The surface this nanobody covers on its target, a DUF5678 domain-containing protein, combines an exposed β-strand edge with neighbouring helices and loops. The structures and outcomes here all reflect how a prediction model sees the interface, and none is a laboratory measurement.

Target: MSKSHDWIEKERKTLRKKYPEKVILVCESKVVKVFDTPANIQEVFKEADKICGEKDWSWAYISATEERMILWH

Starting nanobody: EVQLVESGGGVVQPGGSLRLSCAASGFLISDSILYWYRQAAGIERELIAAIIFLDYKFYVDSVKGRFTISRDNSENTMYLQMNSLRAEDTGLYYCARSEPSYLGGFYFGGKPRSWGQGTLVTVSS

The predicted pose of the binder on its target:
């Protein structure tokens, strides 16, 4: 599991409060970019390469509701 | 062993159609974030389409309305239907995947980790 993914999991209550219905880009344990939805994934990937370079990075879409937390079988 | 194998590339005239396939083994495509990239000569690979979180589909502007990404979970295969092809669509087409994660209303993705070998599409008059 990546560092950026683990950081997002750790901070998820704060992030859901700050960025509901947004796409965030994370590297180096910080949100480096926020995108409105619907987001352009091509732009997200371009910004990831530009800002994060070869570093581990993750993006996340943050739903305003928690009902989809239990989608996994 | 994780493998992605593209097929279906070929030579077509402008305005023509092709369907690309990406056969997967070693993982379930139903549990993956899946991408199509293309690479024209002398240019970096560019993302052109993705299936995110089951059925959420994304396309870059240059292919919207012309290309359709899909998957057949029973065949463990992803497809790219390409219609109204143009000369600028010429290039190597790669499929790729990354592992998704779902937590607390968060839907995660990241840098693609698995790649196919590519299949060549040539659009020429």
């Amino acid at each position: 599991m990546s560092k950026s993914h683990d950081w997002i999991e750790k901070e998820r209550k704060t992030l859901r409060k700050k960025y509901p219905e947004k796409v965030i880009l994370v590297c180096e344990s910080k949100v480096v970019k926020v995108f409105d939805t619907p987001a352009n994934i091509q732009e997200v990937f371009k910004e990831a390469d530009k800002i994060c370079g070869e570093k581990d990075w993750s993006w996340a879409y943050i739903s305003a509701t928690e009902e989809r937390m239990i989608l996994w079988h | 062993e994780v493998q992605l194998v593209e097929s279906g590339g070929g030579v077509v005239q402008p305005g023509g159609s092709l369907r690309l396939s990406c056969a997967a083994s070693g993982f379930l495509i139903s549990d993956s974030i899946l991408y199509w990239y293309r690479q024209a000569a002398g240019i970096e690979r560019e993302l052109i389409a993705a299936i995110i979180f089951l059925d959420y589909k994304f396309y870059v502007d240059s292919v919207k309305g012309r290309f359709t990404i899909s998957r057949d979970n029973s065949e463990n295969t992803m497809y790219l239907q390409m219609n109204s092809l143009r000369a600028e669509d010429t290039g190597l087409y790669y499929c790729a995947r990354s592992e998704p994660s779902y937590l607390g209303g968060f839907y995660f993705g990241g840098k693609p980790r698995s790649w196919g070998q590519g299949t060549l599409v040539t659009v020429s008059s």

Numbering is sequential along each chain, not an antibody scheme, and residues belong to the binder unless marked as the target's. At the start, CDR3 pairs its backbone with target W59, Y61 and S63 and lays side chains against the target helix running from H5 to R16. CDR1, CDR2 and framework residues cover target I41, Q42 and F45.

The first candidate is F106Q/K111Y. F106 nestles among target I8, R12, L15, R16 and I62, while K111 forms a salt bridge with target E54 and rests on target W57. Computed binding goes down. The model finds no reliable placement for the nanobody, possibly because a hydrophobic anchor and a charge pair disappear together.

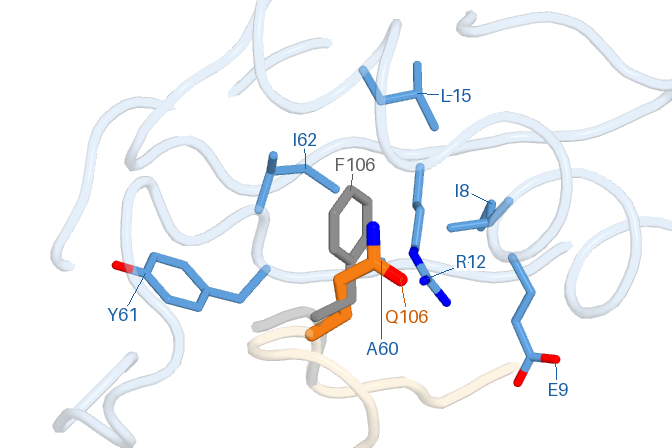
F106Q, with the old side chain in gray, the new one in orange, and target residues including I8, R12, L15 and I62 in blue. Dashes in these pictures mark polar contacts in a single prediction; a bond that most other predictions lack is treated as absent in the text.

F58V/Y102M/K111W changes the same lysine, along with F58, which covers target I41 and Q42, and Y102, which has no consistent partner. It underperforms in silico, again without a dependable pose. Losing K111 is the shared feature, though neither candidate isolates it.

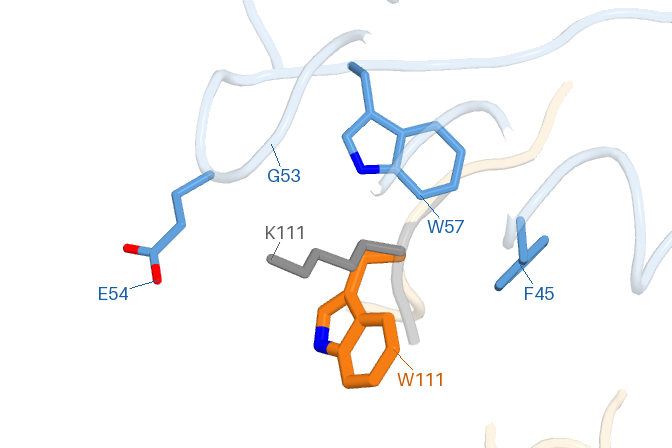
K111W beside target F45, G53, E54 and W57.

F108N replaces a CDR3 ring lying against target H5, I8, E9 and A60. The substitution is predicted to be harmless. Asparagine keeps only target H5 but hydrogen-bonds to it, which may offset the lost packing.

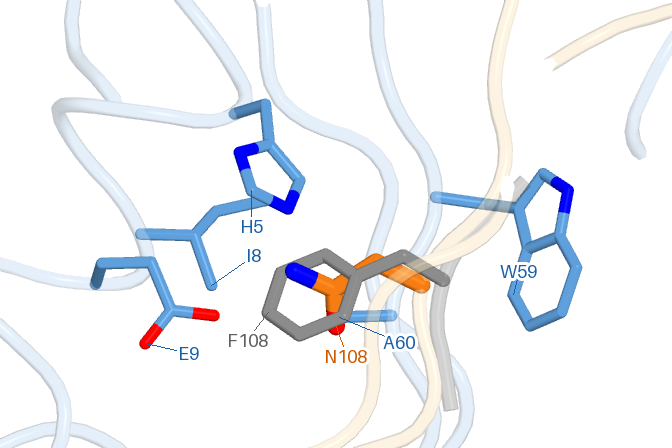
F108N among target H5, I8, E9 and A60.

In F53V/G105S, the CDR2 phenylalanine only grazes target W59, and the glycine pairs backbone to backbone with target S63. Computed binding holds steady. V53 has no lasting contact, while S105 keeps the pairing and adds a hydrogen bond to target R16, so there seems to be room for a side chain here.

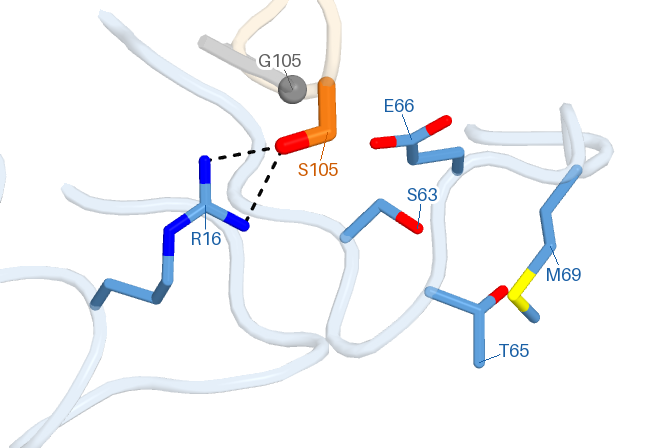
G105S near target R16, S63 and E66.

Y107L/K111V swaps the salt-bridging lysine and a tyrosine that pairs with the backbone of target Y61 and leans on target Y61 and R68. The pair is predicted to be harmful. No trustworthy pose emerges, so the contacts cannot say which substitution is responsible.

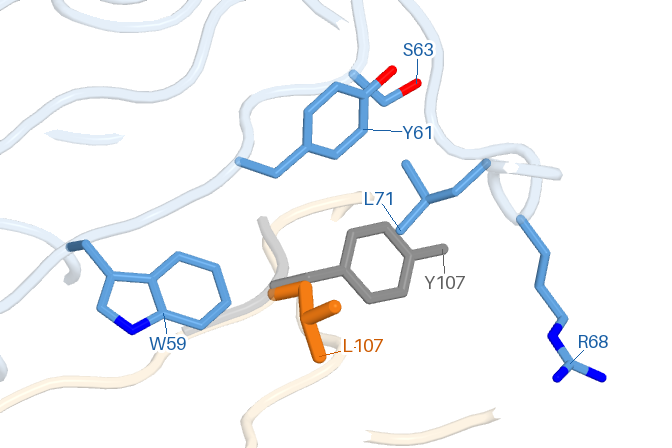
Y107L with target W59, Y61 and R68.

I33N/F58V/G105N alters a CDR1 residue that skims target W59, the ring over target I41 and Q42, and the glycine opposite target S63. In silico, it ties with the running best. N33 stays marginal, V58 holds only target I41, and N105 hydrogen-bonds to target R16 and S63. Gains and losses may cancel, or all may be minor.

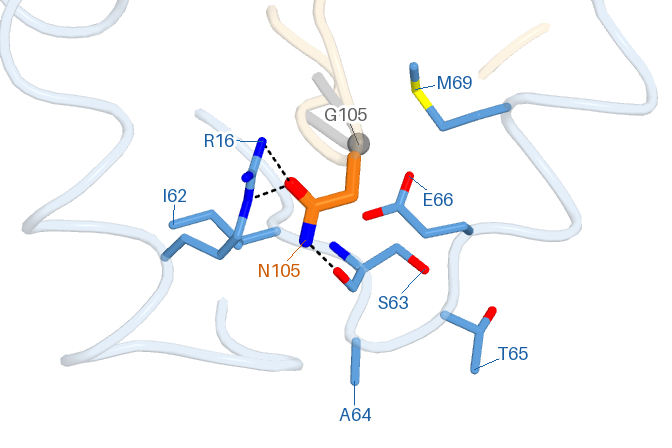
G105N next to target R16, I62 and S63.

F106S, on its own, removes the ring seated among target I8, R12, L15, R16 and I62. Computed binding is about unchanged. Serine hydrogen-bonds to the backbone of target Y61 and S63, and although G105 loses its pairing, E99 and S101 gain bonds to target H5 and E9, respectively. The loop apparently compensates with polar contacts.

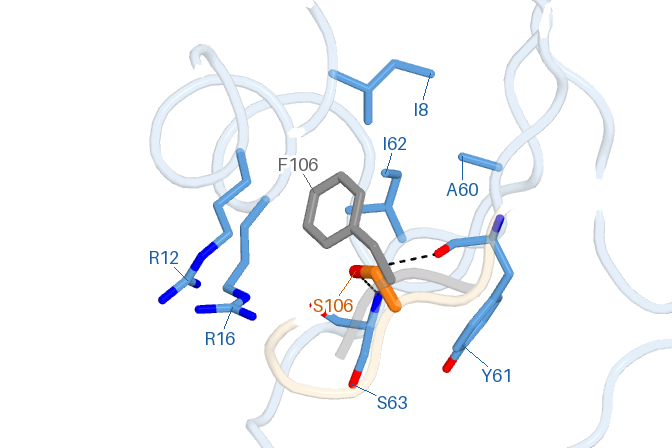
F106S with target I8, R12, Y61 and S63.

Next is A50S/S101H/K111M. A50 lightly brushes target I41, S101 sits against target H5, and K111 engages target E54 and W57. The set is predicted to be harmless. S50 remains peripheral, H101 reaches target M1 as well as H5, and M111 lies along target D56 and W57. The salt bridge thus looks dispensable, perhaps because methionine preserves lysine's long, flexible shape, as tyrosine, tryptophan and valine do not.

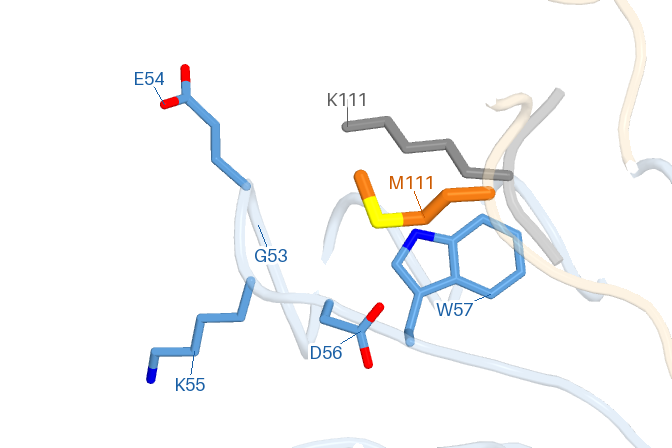
K111M alongside target E54, D56 and W57.

I33N/Y35R/Y107K replaces the isoleucine near target W59, a CDR1 tyrosine resting on target F45, and the tyrosine on target Y61 and R68. This candidate underperforms in silico, and the model cannot settle on a complex. Putting positive charges where aromatic rings met the target is a plausible cause.

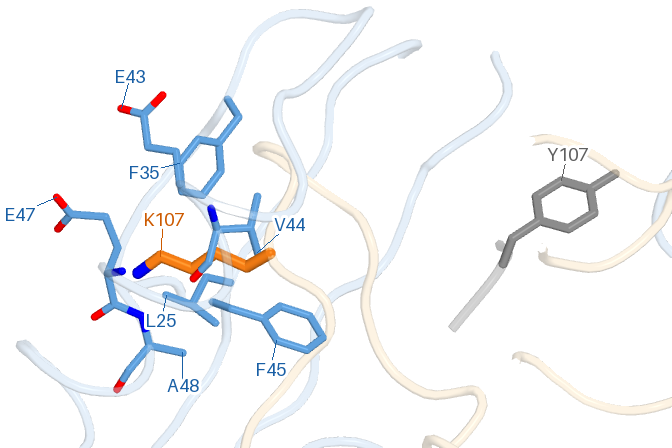
Y107K, with the variant laid onto the earlier design's pose, and target residues including F35, E43, V44 and F45.

Y35R/A50K changes the tyrosine on target F45 and the alanine at the edge of target I41. Down goes computed binding, with no well-defined pose. This hydrophobic patch probably offers little to repay burying a charge, although Y35R is never tested alone.

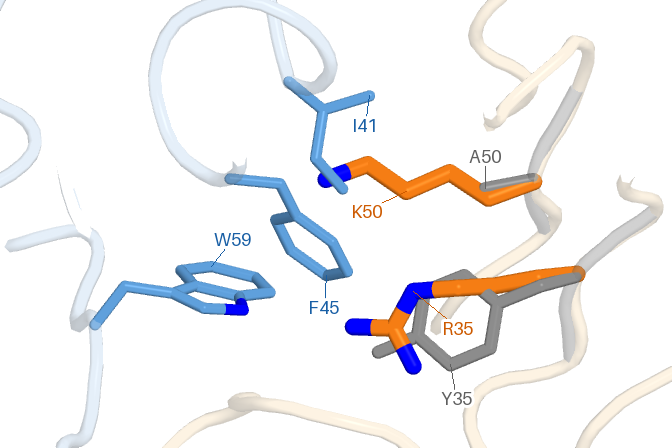
Y35R/A50K, with the variant laid onto the earlier design's pose, near target I41, F45 and W59.

In I52D/G104K/F106I, I52 of CDR2 touches target W59, G104 hovers near target R16 and E66, and F106 fills its site between helix and strand. The net predicted effect is neutral, so the starting design remains the running best. D52 lets go of target W59, K104 puts its charge near target R12 while its backbone bonds to target R16, and I106 retains target I8 and R12. I33 now rests on target W59, which may cushion the losses.

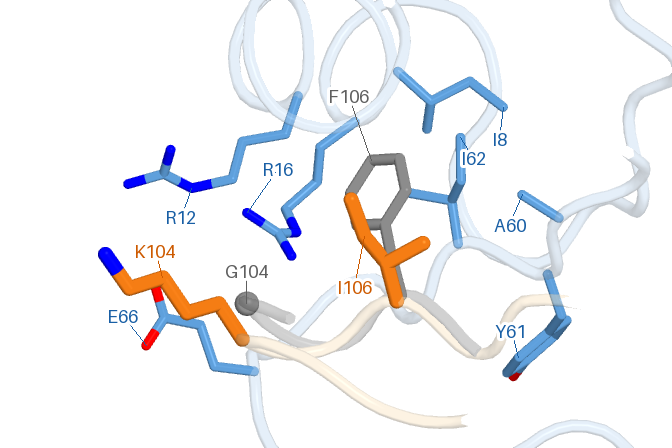
G104K/F106I with target I8, R12, R16 and I62.

F108M exchanges the ring against target H5, I8, E9 and A60 for a flexible hydrophobic chain. Computed binding goes up sharply, and this becomes the running best. Methionine keeps target I8, E9 and A60, while the E99 backbone bonds to target H5 and S101 to target E9. Those bonds also appear with F106S, without benefit, so the likelier explanation is that methionine fits this space more comfortably.

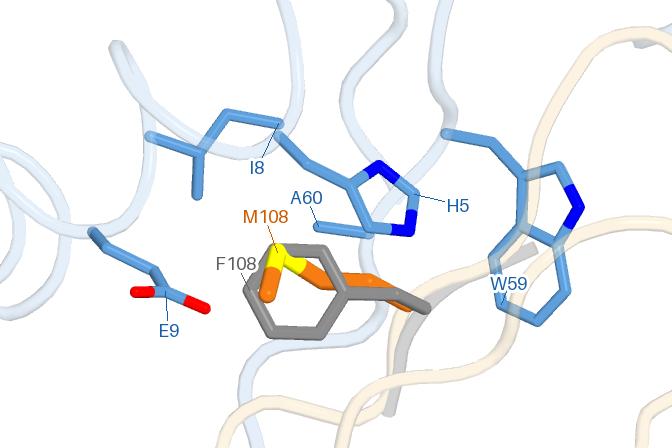
F108M among target H5, I8, E9 and A60.

On that background, E99P changes the CDR3 residue whose backbone now bonds to target H5. It is predicted to be harmful. Proline makes only glancing contact there, and a new contact between Y56 and target W72 does not make up the difference. Lacking an amide hydrogen and restricting the backbone, proline may disturb this part of the loop.

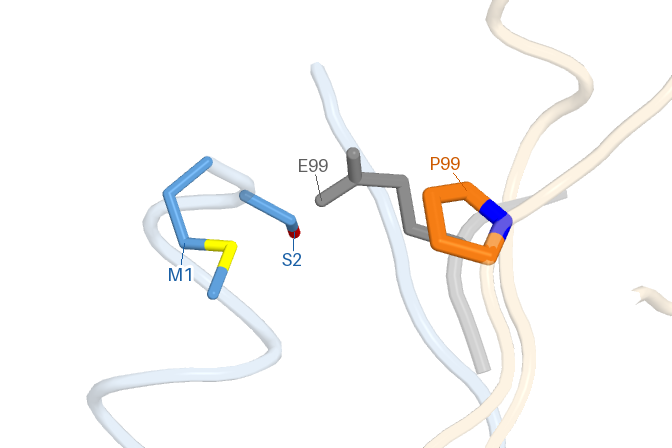
E99P near target M1 and S2.

E99N/Y107M/M108N alters that same residue, the tyrosine now against target Y61 and M69, and the methionine on target I8, E9 and A60. It underperforms badly in silico, yielding no credible pose. Giving up M108 probably contributes, but the other substitutions may too.

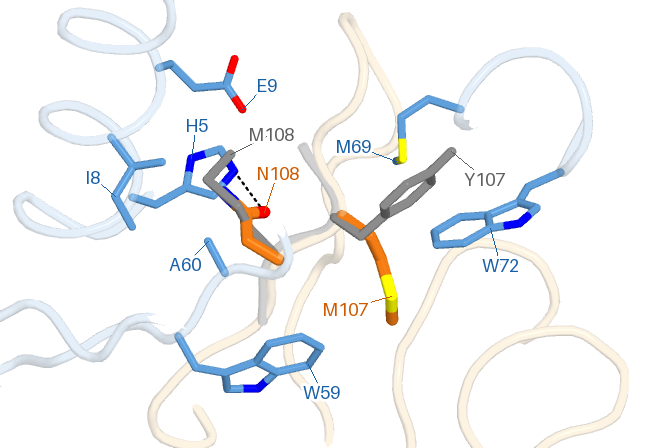
Y107M/M108N with target I8, E9, W59, A60 and M69.

In I33H/Y107W, the isoleucine currently rests on target W59 and the tyrosine on target Y61 and M69. The pair is predicted to be helpful and joins F108M in the running best. H33 stays on target W59, and W107 keeps both packing and backbone pairing with target Y61. Nearby, S101 takes over from E99 in bonding to target H5. Better ring-to-ring contact could explain the gain, though neither substitution can claim it alone.

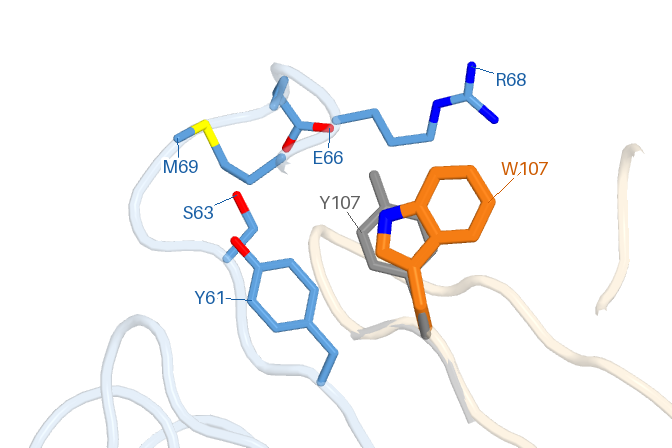
Y107W beside target Y61, R68 and M69.

Y56R/F106G replaces a CDR2 ring now lying on target W72 and H73, plus the ring among target I8, R12, L15, R16 and I62. Computed binding goes down steeply. R56 finds no stable partner, G106 scarcely reaches the target, and W107 loses its packing against target Y61. Glycine offers neither isoleucine's bulk nor serine's hydroxyl, which may matter, but so may the loss of Y56.

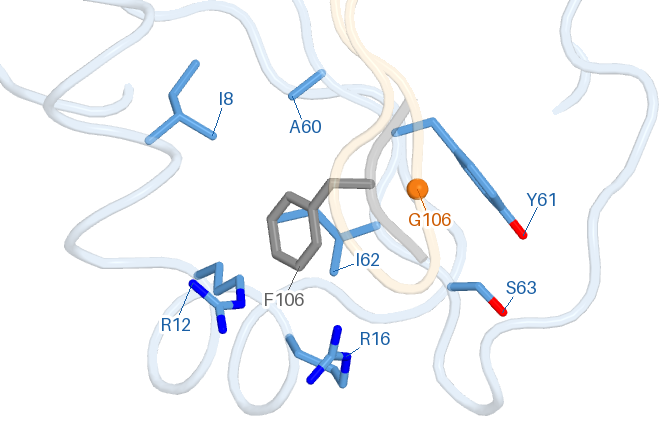
F106G with target I8, R12, R16 and I62.

L103D/G104W/W107L changes a leucine against target E9 and R12, a glycine whose backbone bonds to target R16, and the tryptophan on target Y61. It outperforms the running best in silico, and all three substitutions carry forward. D103 makes no persistent contact, but W104 takes over target R12 and keeps the backbone bond, while L107 spans target W59 and Y61 with its pairing intact. Tryptophan against arginine suggests a cation–π interaction, though the credit cannot be divided. Leucine's acceptance here also points toward K111V as the trouble in Y107L/K111V, albeit on a different background.

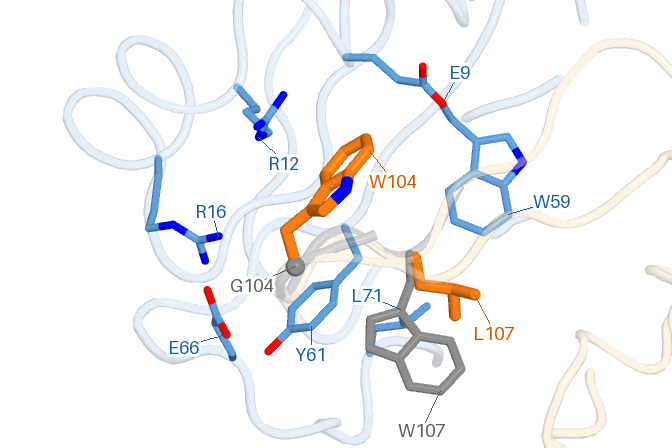
G104W/W107L with target R12, R16, W59 and Y61.

F58Y/F106S/M108D alters the ring over target N40, I41 and Q42, the ring between the target's first helix and I62, and the methionine on target H5, I8, E9 and A60. The combination is predicted to be very harmful. Y58 gains a hydrogen bond to target Q42, but the pose shifts, S106 is left almost without contact, and the backbone bonds from W104 and G105 break. D108 forms a salt bridge with target R12 yet sits close to target E9, so repulsion and lost hydrophobic packing are both likely contributors.

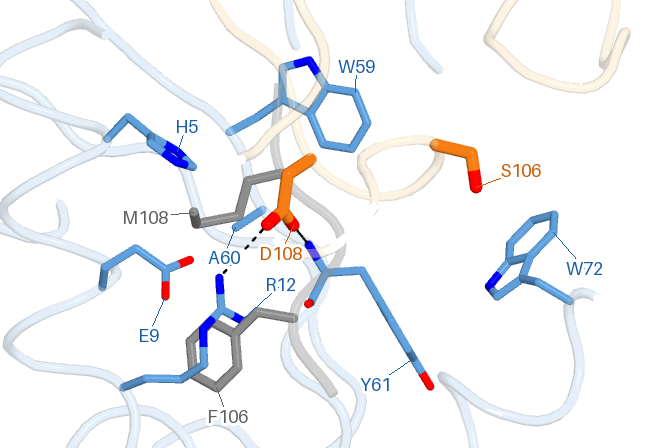
F106S/M108D with target E9, R12, W59 and A60.

The overall best design is therefore I33H/L103D/G104W/Y107L/F108M relative to the start. Its computed binding is far better than the starting nanobody's, and its interface is predicted with confidence.

Its sequence: EVQLVESGGGVVQPGGSLRLSCAASGFLISDSHLYWYRQAAGIERELIAAIIFLDYKFYVDSVKGRFTISRDNSENTMYLQMNSLRAEDTGLYYCARSEPSYDWGFLMGGKPRSWGQGTLVTVSS

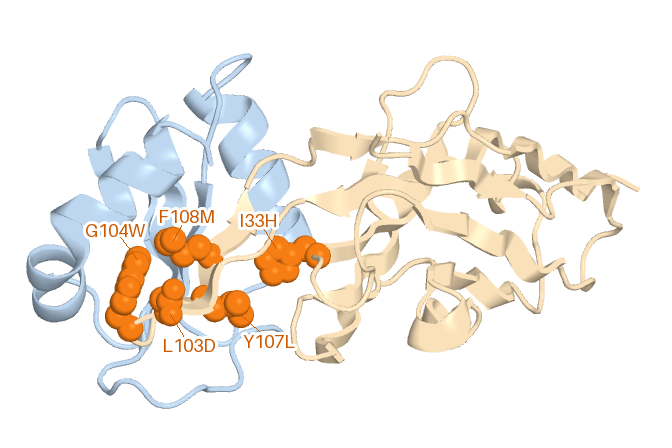
The whole final complex, with the target in pale blue, the binder in pale orange, and side chains that differ from the start as orange spheres.

Against this target, the predictions favor a CDR3 whose backbone at 105, 107 and 109 pairs with target S63, Y61 and W59. The clearest side-chain preference is a flexible, hydrophobic methionine at 108, against target I8 and A60. A hydrophobic residue such as leucine or tryptophan at 107, tryptophan at 104 over target R12, and histidine at 33 on target W59 are also favored, though only tested in combinations. Phenylalanine at 106 makes broad contact, even if serine and isoleucine are tolerated on the starting background. Position 111 seems to need a long, unbranched chain more than a charge, and aromatics at 35 and 56 are worth keeping over target F45 and W72.

The predictions argue against proline at 99 and, less directly, against positive charges facing target I41 and F45, an acid at 108 beside target E9, and stripping 106 while another anchor is also removed.